The target is a probable nicotinate-nucleotide adenylyltransferase from Mogibacterium.

Target sequence: MSKIAIFGGTFDPIHLAHIRLAETAVDELYLDKVIFMPNAVSPFKLDAKISSGADRCNMIELAIQGNPQLELTRYEIEKKGISYTYETLIELSRIYSSRLYFILGYDSVVAIDKWHRGANILREFPLITALRPGTENEIGKNKIREYRELYSAEIHILHMPPIDCSSSAIREACRAGNPLTGLVDEKVEEYIIANELYKD

Starting minibinder: MSEKLEEKAKKFSKEELALFAAMSVEGTRNGLDIDDVLEEIREIKGEDLDLSDEELEELLLANYDKVEAEEVDEIVKEYLKNQ

The two are predicted to dock like this:
Amino acid sequence: MSKIAIFGGTFDPIHLAHIRLAETAVDELYLDKVIFMPNAVSPFKLDAKISSGADRCNMIELAIQGNPQLELTRYEIEKKGISYTYETLIELSRIYSSRLYFILGYDSVVAIDKWHRGANILREFPLITALRPGTENEIGKNKIREYRELYSAEIHILHMPPIDCSSSAIREACRAGNPLTGLVDEKVEEYIIANELYKD
Amino acid sequence: MSEKLEEKAKKFSKEELALFAAMSVEGTRNGLDIDDVLEEIREIKGEDLDLSDEELEELLLANYDKVEAEEVDEIVKEYLKNQ
Repeated sequence: MSKIAIFGGTFDPIHLAHIRLAETAVDELYLDKVIFMPNAVSPFKLDAKISSGADRCNMIELAIQGNPQLELTRYEIEKKGISYTYETLIELSRIYSSRLYFILGYDSVVAIDKWHRGANILREFPLITALRPGTENEIGKNKIREYRELYSAEIHILHMPPIDCSSSAIREACRAGNPLTGLVDEKVEEYIIANELYKD
Repeated sequence: MSEKLEEKAKKFSKEELALFAAMSVEGTRNGLDIDDVLEEIREIKGEDLDLSDEELEELLLANYDKVEAEEVDEIVKEYLKNQ
């Protein structure tokens, strides 16, 4: 049976820490593929600017080019309305005829039990994460212990060095005119420049 | 949560803290970086919170246990309705 993980995120832009996390998950857990799933826009109406679903998908395609174990789904981009992760995972499990793994970051680990049907996710889907360095790791470790005790959660903590890289820092670097070398795939940087993303 | 942060937190109403927790929870579900969530919170409240990003994140984490998943859904719906 195929071992497939879904990696949800805004990916604005996708960066090398995202890619390294997905590759580490493939290697450690013997996954057949990781499928990047860019989420729809934020449900909160603020002055935040989010690149179009098309731009985010294009940047992902460029970043995963040449790695057949990394794929893209436009499932949430093409869907109308609020997308709840539990319902998305249920539907994608039917589409792929597979029990899916779900890749989430540290911030999501500490919050997932408060997501819509988060307890169901914890009971029904194997999770993949990496912890951050520092004192905040104790909070995530305690939450993981709690989830294992309360929900019999299957949680895989990847063995990788911490990576201090964020999409928001990359967008700030773009506004400052700083190079993105070592932060995003070279083709993604070319795309950002050609399409004048993150100028404002 | 430190005594210093607890004192700073007193300037926020329970409703504001619940909203911030709900925003953080929903932001993570929508794949936002924590930095993006913190920026959204600062924009709603204004730029004079007198909290570092680390302090604001700690405040949010301390308030996650004060909301249930069903309450988060209700808070988000109420917020969106007033937009």

Every structure and outcome here is a computed prediction, not a laboratory measurement.

## Variant 1: T28S, R29K, D35E

Binder Thr28 rests against target Asp107, Ser108 and Ala111 and hydrogen-bonds to Trp115. Binder Arg29 lies against target Tyr84 and Trp115, while Asp35 grazes target Ser166 and Ser168. Do these substitutions make a stronger partner?

Result: No, a weaker one is predicted. Ser28 keeps the hydrogen bond but loses the packing, and Lys29 leaves target Tyr84. The smaller side chains probably fill this surface less well.

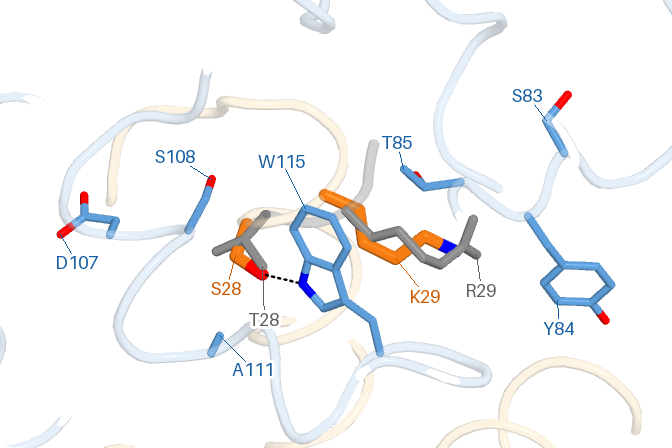
T28S and R29K near target Tyr84, Ser108 and Trp115, with old side chains gray, new ones orange and target residues blue. Only one of the repeated predictions is pictured each time, with dashes for its possible hydrogen bonds; the discussion ignores those that don't recur across predictions.

## Variant 2: D36Q, E40N, V67Q

Binder Asp36 forms a salt bridge with target Arg171, Glu40 brushes target Ser42 and Phe44, and Val67's backbone hydrogen-bonds to target Lys114. How does this variant bind?

Result: Far more weakly than the running best, by prediction. No reliable pose emerges to explain why, though neutral Gln36 cannot keep the salt bridge.

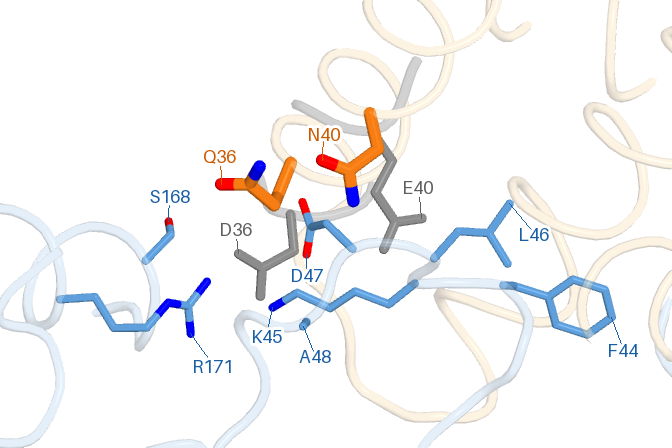
D36Q and E40N near target Phe44 and Arg171.

## Variant 3: R29K, A69G, D73G

Binder Arg29 contacts target Tyr84 and Trp115, Ala69 meets target Lys114, and Asp73 skims target Tyr84. What is the binding outcome?

Result: A large predicted reduction. Lys29 again loses target Tyr84, Gly69 makes only glancing contacts, and Gly73 makes no lasting ones. Two glycines may also loosen helix 5.

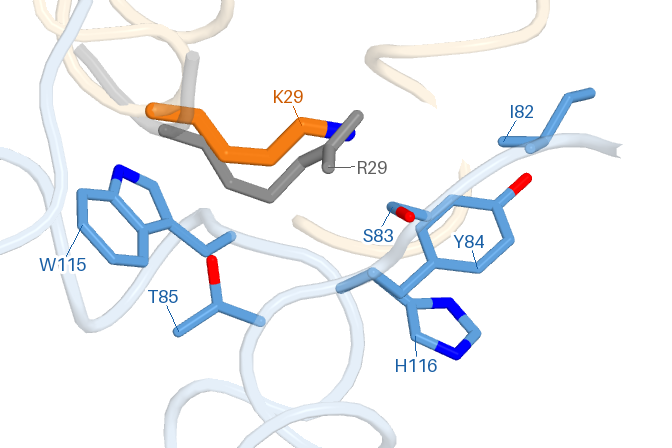
R29K beside target Tyr84 and Trp115.

## Variant 4: D36E, E57K, E68Q

Binder Asp36 pairs with target Arg171, Glu57 pairs with target Arg132 near two acidic residues, and Glu68 grazes target Lys114. How do these substitutions affect the binder?

Result: It is expected to underperform the running best. Glu36 keeps its salt bridge and Gln68 stays marginal, but Lys57 disengages. Reversing the charge opposite target Arg132 is the likeliest cost.

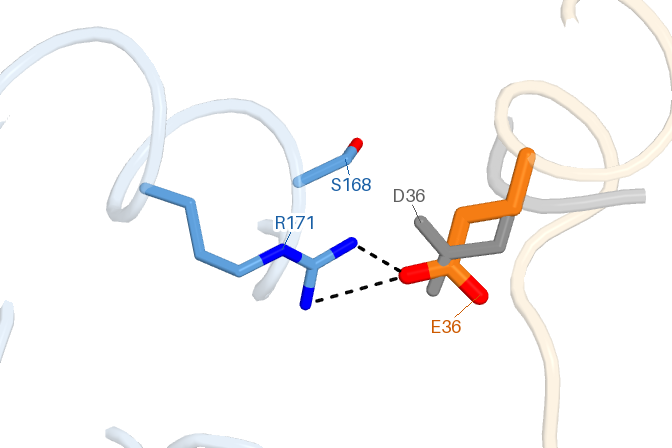
D36E near target Ser168 and Arg171.

## Variant 5: L32F, D35E, E43T

Binder Leu32 lightly touches target Thr10 and Ser42, Asp35 skims target Ser166 and Ser168, and Glu43 has no consistent contact. Is this variant a stronger partner?

Result: No, a roughly equivalent one is predicted, so the starting design stays. Phe32 nestles among target Thr10, Ser42, Leu46, Asp47 and Ile50. Backbone hydrogen bonds lost at binder Gly31 and Ile34 may offset that packing.

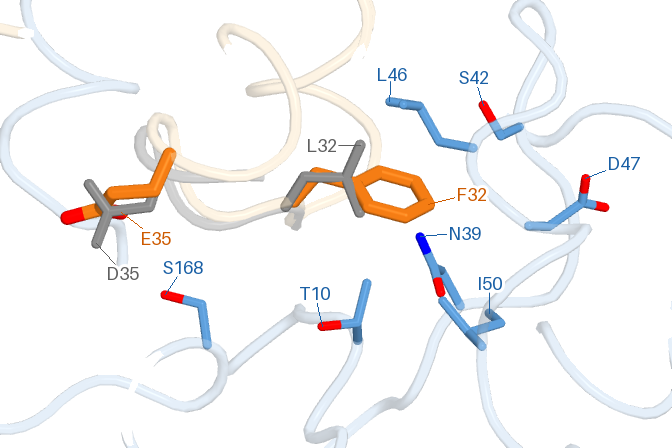
L32F and D35E with target Thr10, Leu46, Ile50 and Ser168.

## Variant 6: R29E, E40M, A69P

Binder Arg29, in helix 2, leans on target Tyr84 and Trp115. Glu40 just reaches target Ser42 and Phe44, and Ala69 contacts target Lys114. How does this variant bind?

Result: More tightly in the model, making it the running best. Glu29 hydrogen-bonds to the backbone of target Thr85 and His116 while still touching Trp115. Met40 covers target Phe44 and Lys45, and Pro69 retains target Lys114. A carboxylate suits backbone NH groups and methionine suits an aromatic ring, but no single substitution can take the credit.

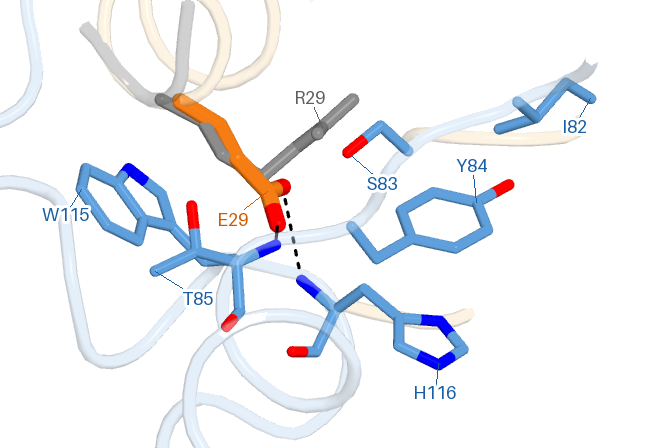
R29E beside target Thr85, Trp115 and His116.

## Variant 7: V25I, E29I, E68D

Binder Val25 sits against target Lys114 and Trp115, Glu29 holds the target backbone, and Glu68 now pairs with target Lys114. What happens to binding?

Result: A large computed reduction. Ile25 touches only target Lys114, Ile29 only target Trp115, and the shorter Asp68 loses the salt bridge. Isoleucine's side chain cannot hydrogen-bond, which probably matters at position 29.

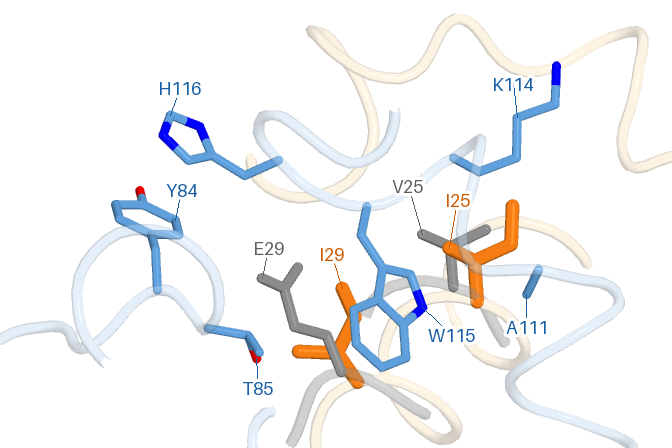
E29I and V25I near target Thr85, Lys114 and Trp115.

## Variant 8: V25Q, N30L, P69Y

Binder Val25 touches target Lys114 and Trp115, Asn30 meets target Ser42, and Pro69 rests on target Lys114. How does this variant fare?

Result: It is predicted to fall far below the running best. Leu30 retains its contact, but Gln25 loses target Trp115. Tyr69 spreads over target Tyr84, Trp115 and His116, and its bulk may explain why binder Val67 and Asp73 lose hydrogen bonds.

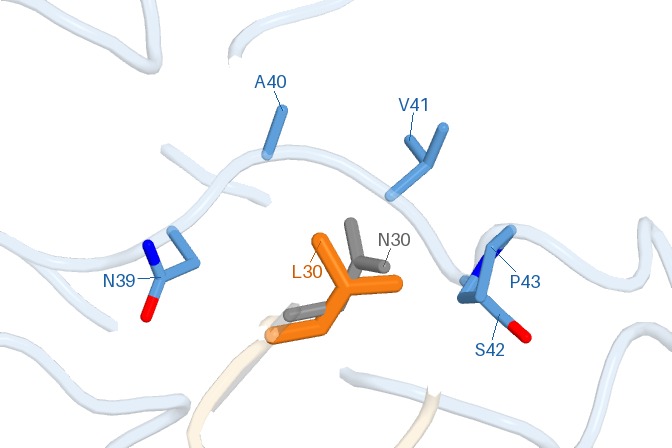
N30L near target Asn39 and Ser42.

## Variant 9: E29K, L61R, P69S

Binder Glu29 bonds to target Thr85 and His116, Leu61 lies on target Val110 and Ile139, and Pro69 meets target Lys114. Does the target gain a stronger partner?

Result: No, a far weaker one is predicted. Lys29 loses the hydrogen bonds, while Ser69 keeps its contact. Arg61 pairs with target Asp107 but leaves Val110 and approaches Arg132. Both new positive charges seem poorly placed.

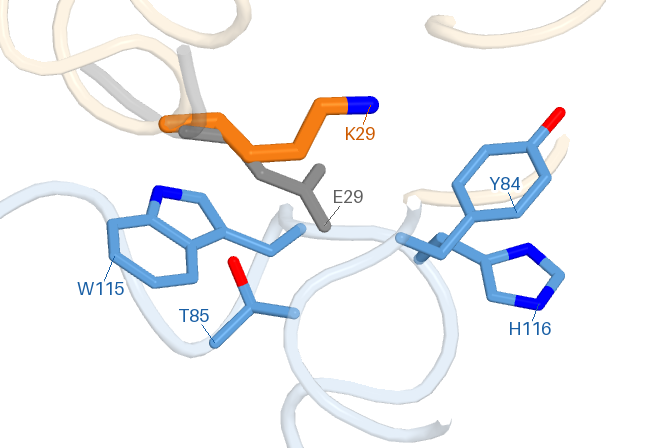
E29K beside target Thr85, Trp115 and His116.

## Variant 10: T28S, E29K, E68F

Binder Thr28 contacts target Ser108 and Trp115, Glu29 grips the target backbone, and Glu68 pairs with target Lys114. How does this variant bind?

Result: Far more weakly than the running best, as modelled. Ser28 keeps both partners, but Lys29 retains only target Trp115 and Phe68 disengages. The missing carboxylates are the likely cause.

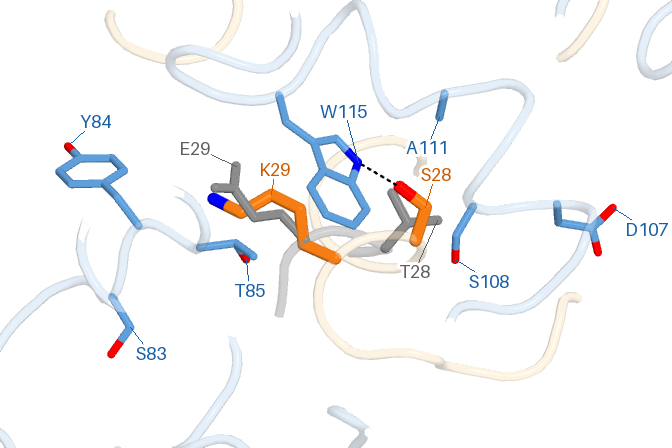
T28S and E29K near target Thr85, Ser108 and Trp115.

## Variant 11: A22L, E29D, E57D

Binder Ala22 makes no lasting contact, Glu29 reaches target Thr85 and His116, and Glu57 sits near the similarly charged target Asp107. What is the effect on binding?

Result: A large predicted reduction. Leu22 grazes target Phe44, and Asp57 remains near target Asp107. Asp29 keeps the hydrogen bonds, yet the pose shifts and binder Val25 and Thr28 lose packing. The shorter acid may pull the binder out of position, although the larger Leu22 could also move it.

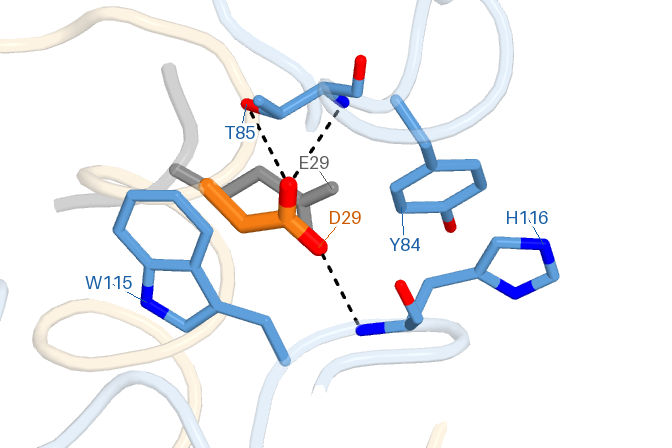
E29D beside target Thr85 and His116.

## Variant 12: D33E, L61Q, L80Y

Binder Asp33, in a loop, skims target Ser166 and Ser167. Leu61 contacts target Val110 and Ile139, and Leu80 brushes target Pro43. How do these substitutions affect the binder?

Result: It is expected to outperform the running best, and replaces it. Glu33 hydrogen-bonds to target His15, His18 and the Ser167 backbone. Gln61 preserves the packing and adds a hydrogen bond to target Asn137, while Tyr80 settles against target Phe44 and Lys45. Longer reach, a polar tip and an aromatic ring may each contribute.

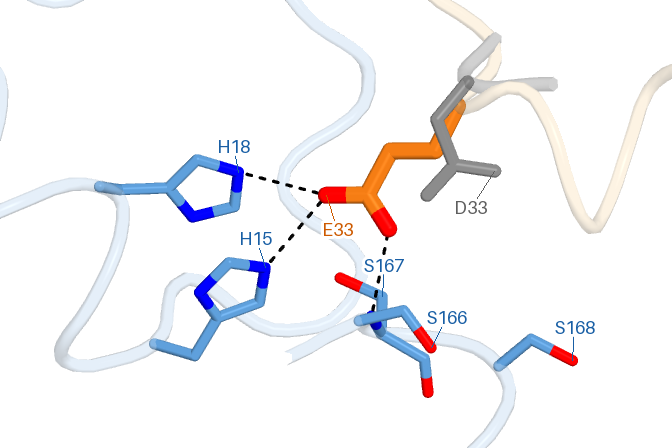
D33E near target His15, His18 and Ser167.

## Variant 13: E26N, L32E, L49M

Binder Glu26 and Leu49 have no stable target contacts, and Leu32 only grazes target Thr10, Ile50 and Asp107. Is this a stronger partner?

Result: No, a comparable one is predicted, and the running best stays. Asn26 and Met49 remain unengaged. Glu32 forms a salt bridge with target Lys45, perhaps offset by binder Val25 losing target Trp115.

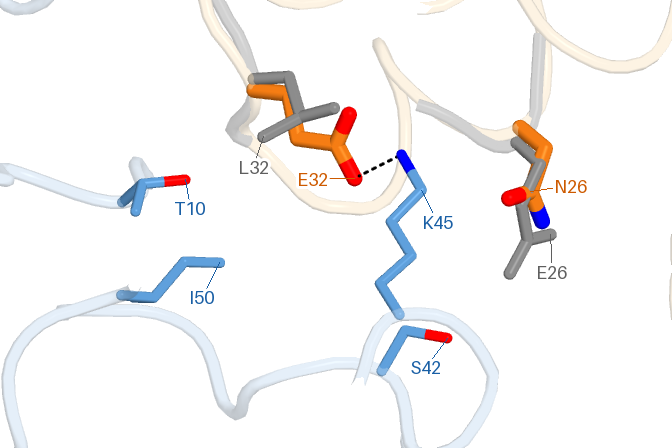
L32E and E26N with target Thr10, Lys45 and Ile50.

## Variant 14: G31T, D65F, Y80W

Binder Gly31 bonds backbone to backbone with target Thr10. Asp65 pairs with target Lys114 and Lys143, and Tyr80 covers target Phe44 and Lys45. How does this variant bind?

Result: Far more weakly, by prediction. With no dependable pose, the reasons are tentative: threonine may strain a loop suited to glycine, and Phe65 cannot form salt bridges.

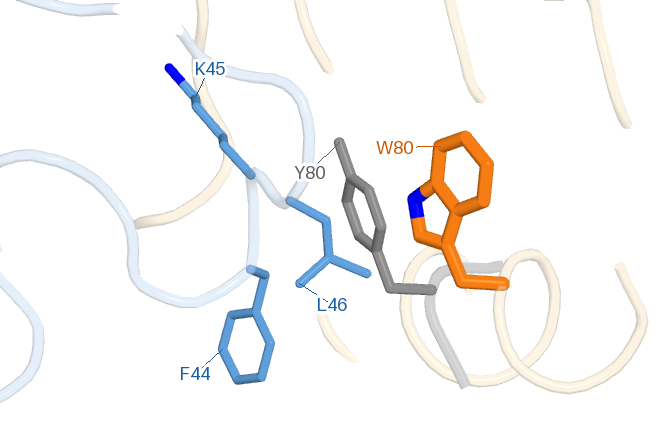
Y80W, laid onto the earlier design's pose, near target Phe44 and Lys45.

## Variant 15: E29Y, D65E, P69A

Binder Glu29 holds the target backbone, Asp65 pairs with target Lys114 and Lys143, and Pro69 touches target Lys114. What is the binding outcome?

Result: A large computed reduction, with no trustworthy pose to inspect. Tyrosine may be too bulky for glutamate's site, though its effect is not isolated.

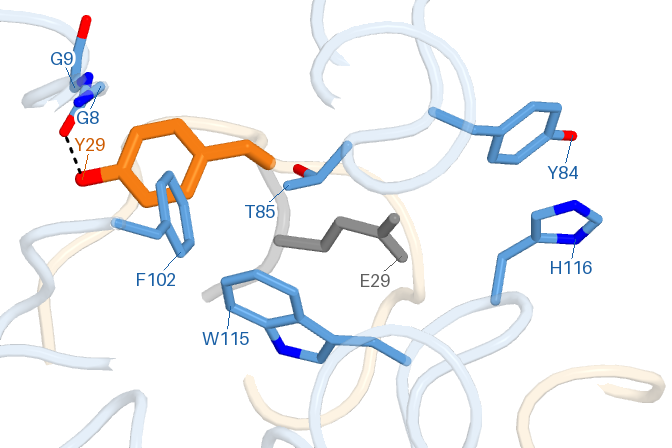
E29Y near target Thr85, Trp115 and His116.

## Variant 16: E29P, I34V, Y80E

Binder Glu29 bonds to target Thr85 and His116, Ile34 meets target Asp107, and Tyr80 lies against target Phe44 and Lys45. How does this variant fare?

Result: It is predicted to fall far short of the running best, and its pose is uncertain. Proline may disrupt helix 2 as well as removing the carboxylate, and Glu80 gives up an aromatic surface.

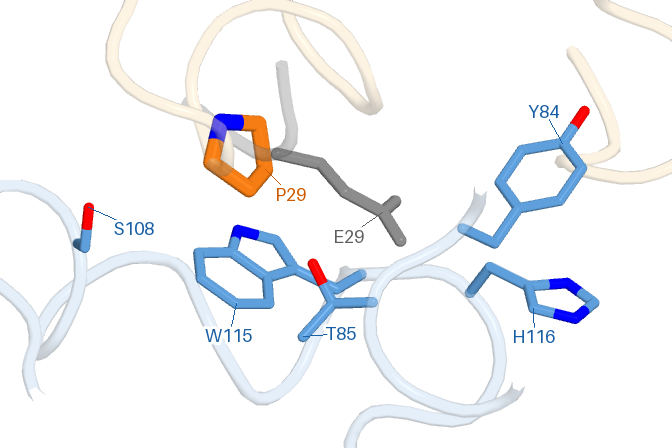
E29P near target Thr85, Trp115 and His116.

## What the target wants

The overall best is variant 12, carrying R29E, D33E, E40M, L61Q, A69P and L80Y. It has a confidently modelled interface and is predicted to bind far better than the start.

Final sequence: MSEKLEEKAKKFSKEELALFAAMSVEGTENGLEIDDVLEMIREIKGEDLDLSDEELEELLQANYDKVEPEEVDEIVKEYYKNQ

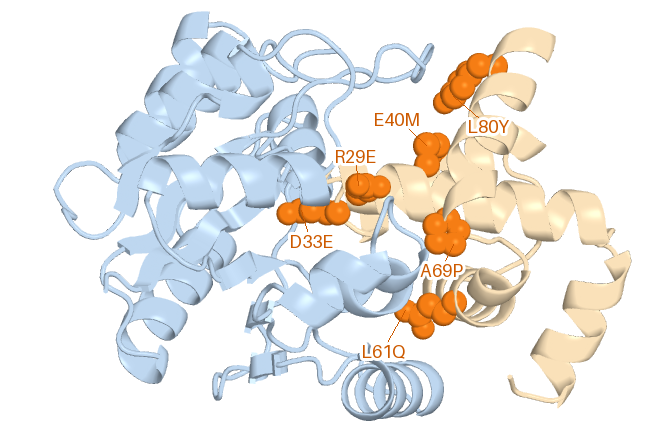
The final complex, with the target pale blue, the binder pale orange and side chains that differ from the start as orange spheres.

The predictions favor glutamate at binder position 29, reaching the backbone of target Thr85 and His116. Every variant replacing it fares far worse, even with aspartate, though each carries other substitutions. Nearby, binder Val25 and Thr28 fit against target Trp115, Gly31 meets target Thr10, and Glu33 reaches target His15 and His18.

They also favor acids at binder positions 36, 57, 65 and 68, facing target Arg171, Arg132, Lys114 and Lys143. Uncharged Gln61 and Tyr64 cover target Val110, compact Pro69 rests on target Lys114, and aromatic Tyr80 covers target Phe44. Met40 is carried along but is not among the final contacts.

The changes to avoid, judging from these combined substitutions, are positive charges at binder positions 29, 57 and 61, loss of the paired acids, glycines in helix 5, and extra bulk at 25, 31 or 69. New contacts seem to improve predicted binding most when the existing hydrogen bonds survive.